# Changing a nanobody against Fe2+ transport system protein A

The target was Fe2+ transport system protein A from Cyanobacteriota.

Target sequence: MNALSTVKIGQPQTVVCLQTQDDAILQKLMAFGILPGSNLVLEQRFPSYIIMVGRTRTALDRETAQTIFVESR

Starting nanobody, numbered sequentially along the chain: EVQLQASGGGFVQPGGSLRLSCAASGSILSIDVVGWFRQAPGKEREFVSAIRTDGSGRSYYADSVKGRFTISRDNSKNTVYLQMNSLRAEDTATYYCAPLTAGGTPSKYTYWGQGTQVTVSS

Modelled complex:
Amino acid sequence: MNALSTVKIGQPQTVVCLQTQDDAILQKLMAFGILPGSNLVLEQRFPSYIIMVGRTRTALDRETAQTIFVESR
Amino acid sequence: EVQLQASGGGFVQPGGSLRLSCAASGSILSIDVVGWFRQAPGKEREFVSAIRTDGSGRSYYADSVKGRFTISRDNSKNTVYLQMNSLRAEDTATYYCAPLTAGGTPSKYTYWGQGTQVTVSS
């Protein structure tokens, strides 16, 4: 598995796990639908992380993006 | 590595209740947050509820189940429970439990197992 920050832009990914003890980050991820088993695509790394989850684009700061671990499909 | 196995599904009439169990293969305290998910045929897996299995015990619920489902834990049995009340036909799905977060080094894969079938039908 790989950190979201390291994956190829445009490559379909499945979330494998989240690594955070911060409840605010966890609540944000749950609200965005970024949970184990979710499918997402990284679309932009700079100036912020932009991901497609389902049919929604979501912007993440670096701290939040670093908690997301994925595996390519 | 700790794996989670869901059980306790069955057939129930609308308005009925069912309690699911999520048993850990080792200490559940090695997992920070345990989540329940469900998947109906032809649909994507969706989040249902989660509970911190570390100190706080904080619970989280999807809007569709708030007020009807209650998540709890029994650390001495390394088990998380999902009490489902006021069941509706739309709750019909295969239910899975899995870690939402790692308690340390990230795990290789989320083990979904076979899940447990809940069928709500009149």
């Amino acid at each position: 598995m790989n950190a979201l920050s390291t994956v190829k832009i445009g490559q379909p990914q499945t979330v494998v796990c989240l690594q955070t003890q911060d409840d605010a980050i966890l609540q944000k991820l749950m609200a965005f639908g970024i949970l184990p088993g979710s499918n997402l695509v990284l679309e932009q790394r700079f100036p912020s992380y932009i991901i497609m989850v389902g049919r929604t684009r979501t912007a993440l700061d670096r701290e939040t993006a670093q908690t997301i671990f994925v595996e390519s499909r | 590595e700790v794996q989670l196995q869901a059980s306790g599904g069955g057939f129930v009439q609308p308005g009925g209740s069912l309690r699911l169990s999520c048993a850990a293969s080792g200490s559940i305290l090695s997992i920070d947050v345990v989540g329940w998910f469900r998947q109906a045929p032809g649909k994507e897996r969706e989040f249902v509820s989660a509970i911190r299995t570390d100190g706080s015990g904080r619970s989280y619920y999807a809007d569709s189940v708030k007020g009807r489902f209650t998540i709890s834990r029994d650390n001495s049995k390394n088990t998380v429970y999902l009490q489902m009340n006021s069941l509706r036909a739309e709750d019909t799905a295969t239910y899975y439990c899995a870690p939402l977060t790692a308690g340390g080094t990230p795990s290789k894969y989320t083990y979904w197992g076979q899940g447990t079938q809940v069928t709500v039908s009149s």

Every structure and outcome described here was computed, not measured.

## CDR1 and the CDR3 loop

With D32K, the binder was expected to bind less tightly. Its Asp32, in CDR1, had only grazed target Thr20 and Gln21. The lysine mutant could not be placed reliably, so contacts did not explain the loss.

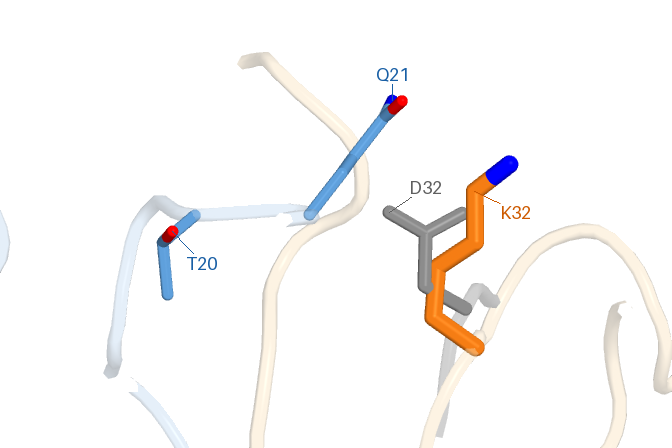
D32K near target Thr20 and Gln21, with the old side chain gray, the new one orange and target residues blue. The close-ups each come from a single predicted structure, whose polar contacts are dashed; the description keeps to bonds found in a majority of the models.

What D32P, L100R, T101I and G104N did together was reduce predicted binding. In CDR3, Leu100 had rested against target Met30, Leu35 and Pro36, and Thr101 against target Leu18 and Leu26. Charged arginine may have suited that nonpolar surface poorly, but no dependable structure emerged.

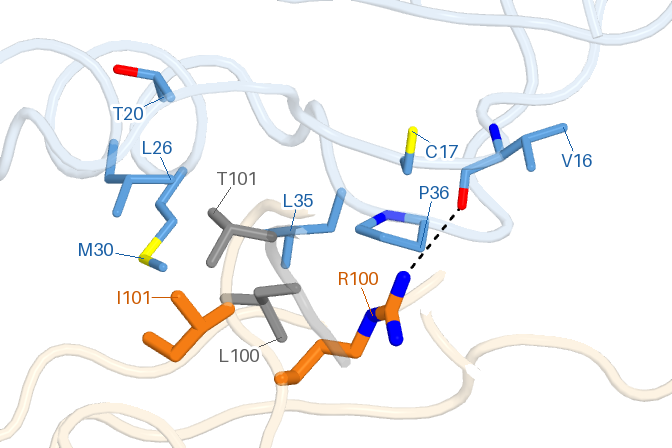
L100R and T101I with target residues including Leu26, Met30, Leu35 and Pro36.

T105V on the target: a probable impairment. The binder's Thr105 had lightly brushed target Gln19. Valine replaced its hydroxyl with a methyl group, but the mutant's placement was uncertain and the cause unclear.

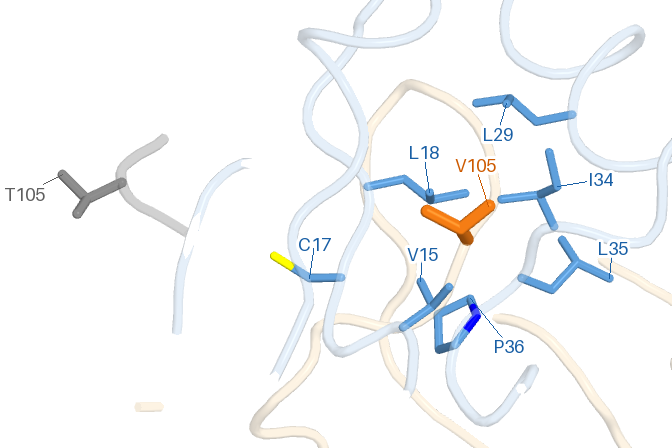
T105V laid onto the earlier pose, with target residues including Cys17, Leu18 and Leu35.

With T101L and G104F, weaker binding was expected. The backbone of binder Gly104 had hydrogen-bonded to target Gln19. Glycine allows turns that other residues resist, so phenylalanine may have strained the loop, though there was no trustworthy pose to check.

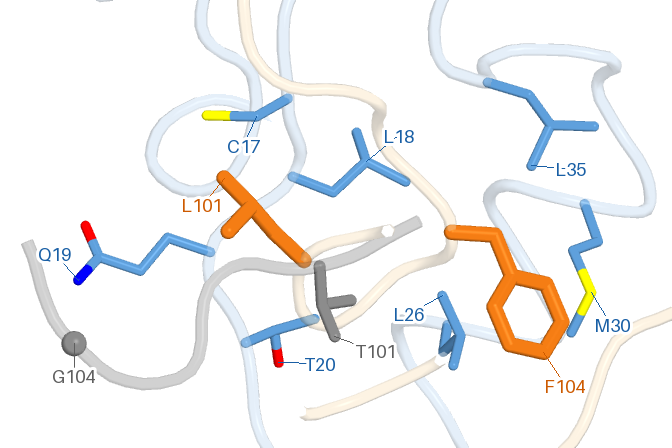
T101L and G104F laid onto the earlier pose, with target residues including Leu18, Gln19 and Leu26.

The combination of R52S, L100K, T101V and G103R lowered predicted binding. It removed the salt bridge from CDR2's Arg52 to target Asp23 and put a charge in place of the binder's nonpolar Leu100. Either could have mattered; the new contacts could not be assigned.

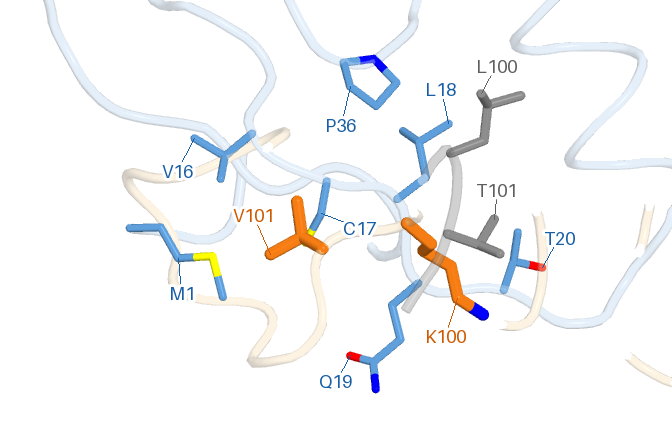
L100K and T101V laid onto the earlier pose, with target residues including Val16, Leu18 and Pro36.

D32T, R58T, K108T and T110W: a probable setback. Binder Thr110 had hydrogen-bonded to the backbone of target Val16, while the other replaced residues hardly met the target. Tryptophan may have been too bulky there, but the pose was unresolved.

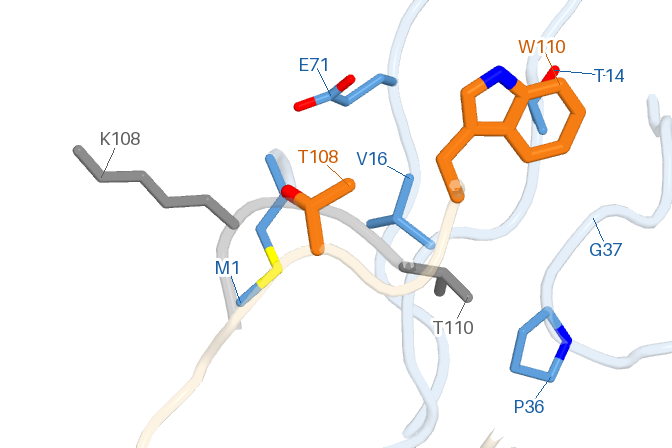
T110W and K108T with target residues including Val16, Pro36 and Glu71.

With A102V, the binder was expected to bind about as tightly. Alanine and valine both made a backbone-to-backbone hydrogen bond with target Leu18, a contact that does not involve the side chain. The starting sequence remained the working design.

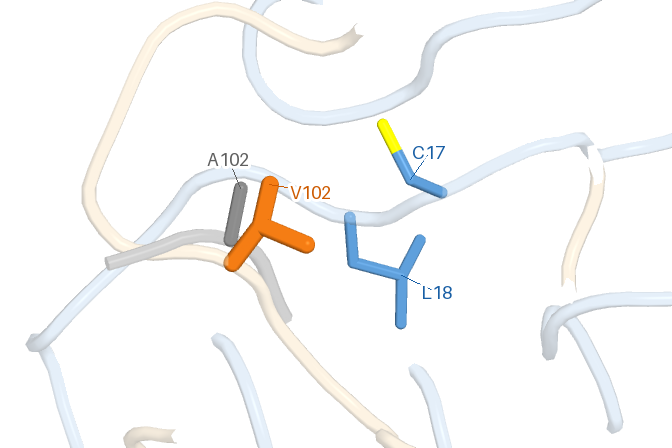
A102V beside target Cys17 and Leu18.

## CDR2 and the target helix

What L29S, A50Y, T101S and A102V did was greatly boost predicted binding. Binder Ala50 had made no lasting contact, whereas Tyr50 reached the target helix, hydrogen-bonding to Asp23 and Gln27 and lying against Leu26 and Gln27. In CDR3, Ser101 traded threonine's packing for a hydrogen bond to the backbone of target Thr20, and Val102 only skimmed target Gln19. The binder's Ser29 made no steady contact, and some packing on target Met30 and Leu35 was lost.

Tyrosine filling an unused space was a plausible explanation, although this mutant did not isolate it. All four changes entered the working design.

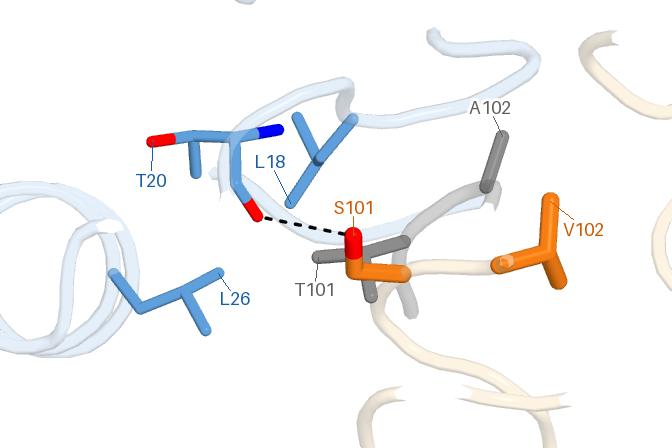
T101S and A102V with target Leu18, Thr20 and Leu26.

Y50H, R52L, S101T and Y109H on the target: a probable large impairment. The binder adopted a different pose, with His50 at target Val16 and Leu52 at target Pro36, while its Thr101 and His109 made no stable contact. Losing both the tyrosine's hydrogen bonds and the arginine's salt bridge may have released CDR2 from the helix.

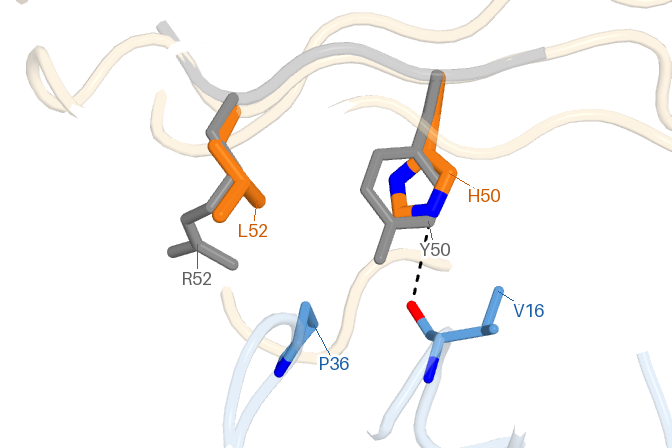
Y50H and R52L near target Val16 and Pro36, with the old binder laid onto the new pose.

With Y50F and Y109F, the binder was expected to bind more tightly. Its Phe50 lacked tyrosine's hydrogen bonds but lay against target Leu26, Gln27 and Met30. Where binder Tyr109 had merely grazed target Val16, Phe109 formed a backbone-to-backbone hydrogen bond with it and touched target Pro36. Neighboring binder Lys108 gained packing against target Val16 and Glu71. Both changes joined the working design, with their separate effects unresolved by this comparison.

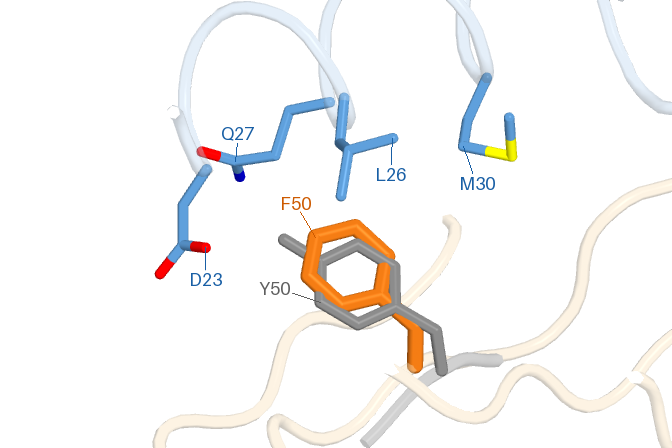
Y50F with target Asp23, Leu26, Gln27 and Met30.

## CDR3 along the target strands

Together, D54R and K108E sharply reduced predicted binding. Binder Lys108 had formed a salt bridge with target Glu71, which a glutamate would be expected to repel. In CDR2, Arg54 found no steady partner, Arg52 lost a hydrogen bond to target Gln21, and Arg58 lost a salt bridge to target Asp23. The backbone bond from Phe109 to target Val16 also disappeared. Either charge reversal could have contributed.

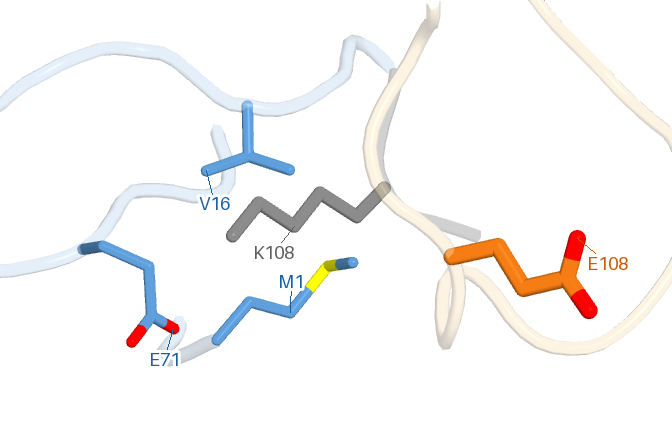
K108E with target Met1, Val16 and Glu71.

F109Y alone: a probable impairment. The restored tyrosine lay against target Met1, Val16 and Glu71 and hydrogen-bonded to Glu71. However, its backbone bond to target Val16 vanished, as did the packing and salt bridge of binder Lys108. The hydroxyl seemed to compete with the lysine for the same partner, showing how a new hydrogen bond can cost more than it brings. Phe109 stayed.

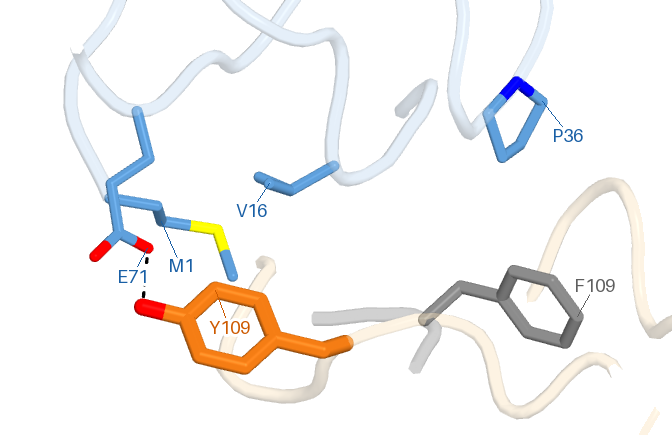
F109Y with target Met1, Val16, Pro36 and Glu71.

With S101N, G103E, S107A and K108D, much weaker binding was expected. Binder Asn101 kept the bond to the backbone of target Thr20, and Ala107 remained peripheral, but Glu103 and Asp108 found no stable partners. The salt bridge to target Glu71 was gone, along with Gly104's bond to target Gln19 and Pro106's packing against target Gln19 and Phe69. The added negative charge may have pushed the loop away.

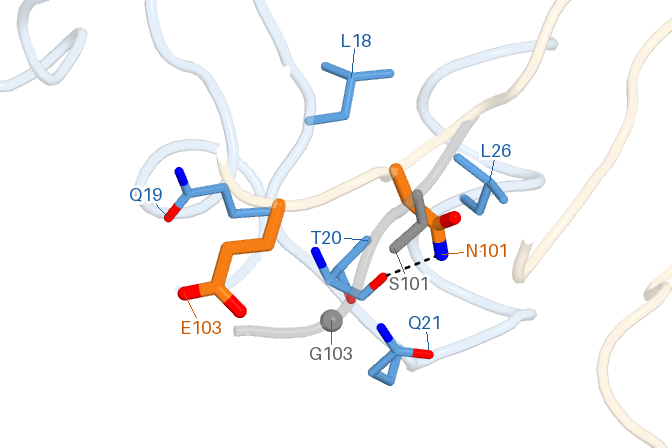
S101N and G103E with target Leu18, Gln19, Thr20, Gln21 and Leu26.

What G104Y did, basically, was reduce predicted binding. The tyrosine scarcely reached target Gln19, and the backbone hydrogen bond there was lost. Binder Ser101 gained a bond to the backbone of target Leu18, but Pro106 lost its packing against target Phe69, as did Lys108 against target Val16 and Glu71. This single change suggested that glycine helped the surrounding loop sit properly.

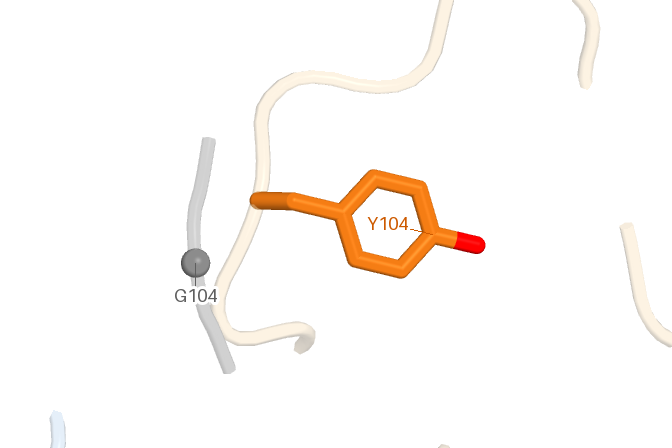
G104Y, with no target residue close enough to be drawn.

## The nonpolar patch and the helix face

L100W, S101W, G103N and G104S on the target: a probable severe impairment. Binder Trp100 spread across target Leu18, Leu26, Met30, Leu35 and Pro36, but the pose shifted and the other new residues made only glancing contact. Hydrogen bonds to target Thr20 and Gln19 disappeared, as did packing by binder Val33 and Pro106. Broader contact at one position apparently could not offset disruption around it.

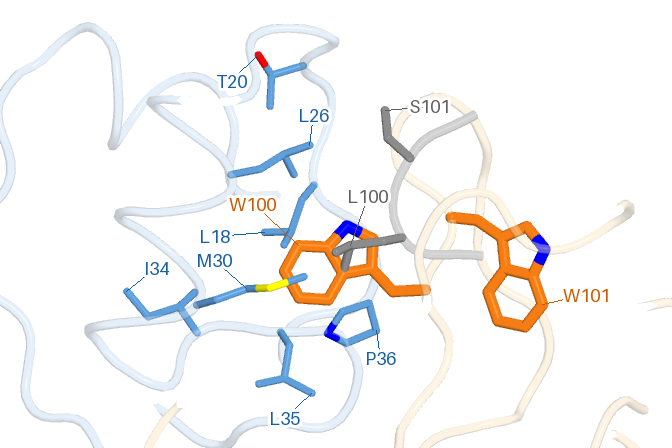
L100W and S101W with target residues including Leu18, Leu26, Met30 and Leu35.

With F50A, S101G, S107N and F109Y, the binder was expected to bind far less tightly. It gave up the ring that lay on the target helix and the serine that bonded to target Thr20, and it included F109Y, already unfavorable alone. No reliable pose showed what the replacements did.

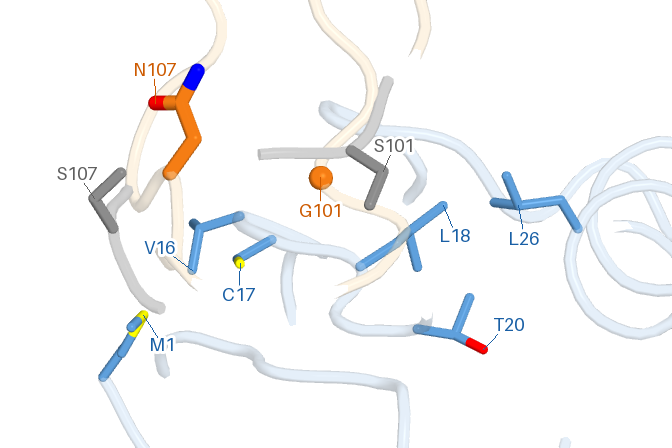
S101G and S107N laid onto the earlier pose, with target residues including Val16, Leu18 and Thr20.

The net effect of F50Y, S101Q, G104L and K108N was to lower predicted binding. Binder Tyr50 hydrogen-bonded to target Asp23 and Gln27, while Gln101 and Leu104 preserved the bonds to target Thr20 and Gln19. However, Asn108 lost hold of target Glu71, Arg52 of target Gln21, and Tyr60 of target Asp23. The missing salt bridge at binder position 108 was one possible cause.

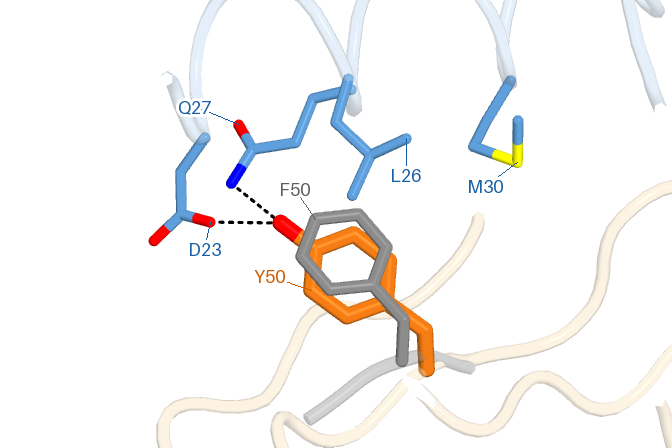
F50Y, one of the combined changes, with target Asp23, Leu26, Gln27 and Met30.

F50Y by itself: a probable improvement. The ring still lay against target Leu26 and Gln27, and the hydroxyl restored hydrogen bonds to target Asp23 and Gln27, apparently outweighing binder Tyr60's lost contacts with that aspartate. Tyr50 was carried into the working design. This implied that the earlier gain from Y50F and Y109F had come from Y109F, with an unfavorable change riding along.

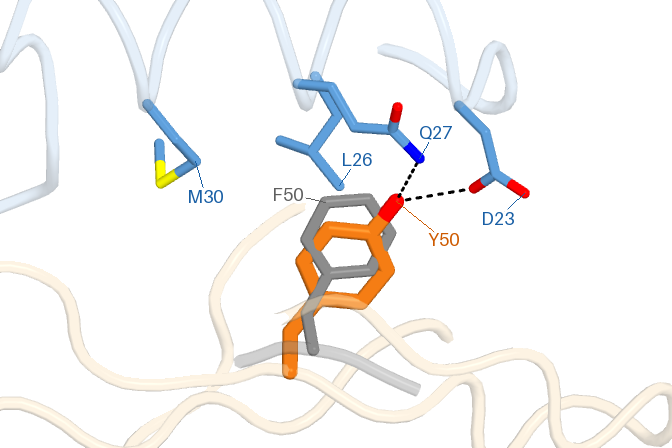
F50Y alone with target Asp23, Leu26, Gln27 and Met30.

With Y50V and L100A, the binder was expected to bind much less tightly. The pose shifted, leaving Val50 against target Leu35 and Ala100 against only target Pro36. Binder Val33 and Phe47 also lost their packing on the helix. The smaller side chains were probably too short to hold it, though neither was tested alone.

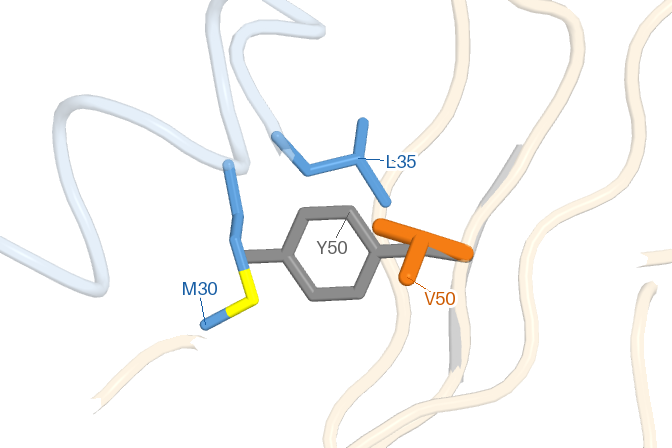
Y50V near target Met30 and Leu35, with the old binder laid onto the new pose.

## The whole interface

The best design overall came from the single F50Y mutant and differed from the start by L29S, A50Y, T101S, A102V and Y109F. It was predicted to bind far better than the starting nanobody, with a confidently modelled interface.

Final sequence: EVQLQASGGGFVQPGGSLRLSCAASGSISSIDVVGWFRQAPGKEREFVSYIRTDGSGRSYYADSVKGRFTISRDNSKNTVYLQMNSLRAEDTATYYCAPLSVGGTPSKFTYWGQGTQVTVSS

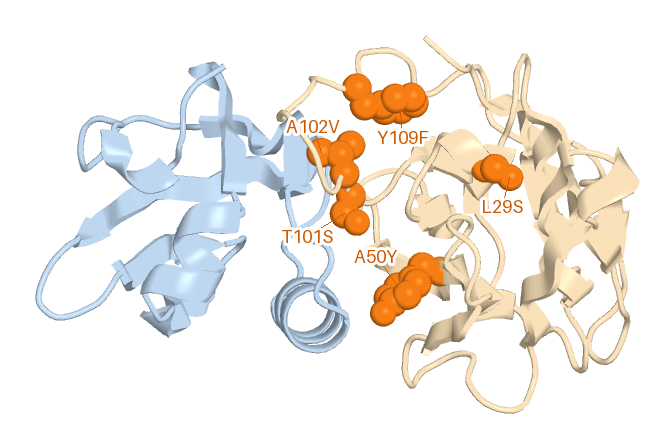
The final complex, with the target pale blue, the binder pale orange and side chains that differ from the start as orange spheres.

At the target helix, the predictions favored an aromatic residue at binder position 50, preferably tyrosine, which combined packing on target Leu26 with hydrogen bonds to Asp23 and Gln27. Binder Arg52 and Arg58 supplied positive charge for target Asp23. A medium-sized nonpolar residue, Leu100, covered target Leu26, Met30 and Pro36, with binder Val33, Phe37, Phe47, Tyr60 and Trp112 packing around the same region.

Along the target strands, the predictions favored a compact CDR3 able to make backbone bonds. In the final model, small Ser101 nestled against target Leu18 and Leu26, Val102 paired with the backbone of target Leu18 and Thr20, Gly104 bonded to target Gln19, and Pro106 rested on target Met1, Gln19 and Phe69. Positive Lys108 met target Glu71, while hydroxyl-free Phe109 paired with the backbone of target Val16.

The predictions argued directly against tyrosine at binder positions 104 and 109, lysine at 32 and valine at 105. Less certainly, because the evidence came from combined changes, they disfavored small residues at 50, charged or very differently sized residues at 100, bulk at 101, and the loss of Arg52 or Lys108.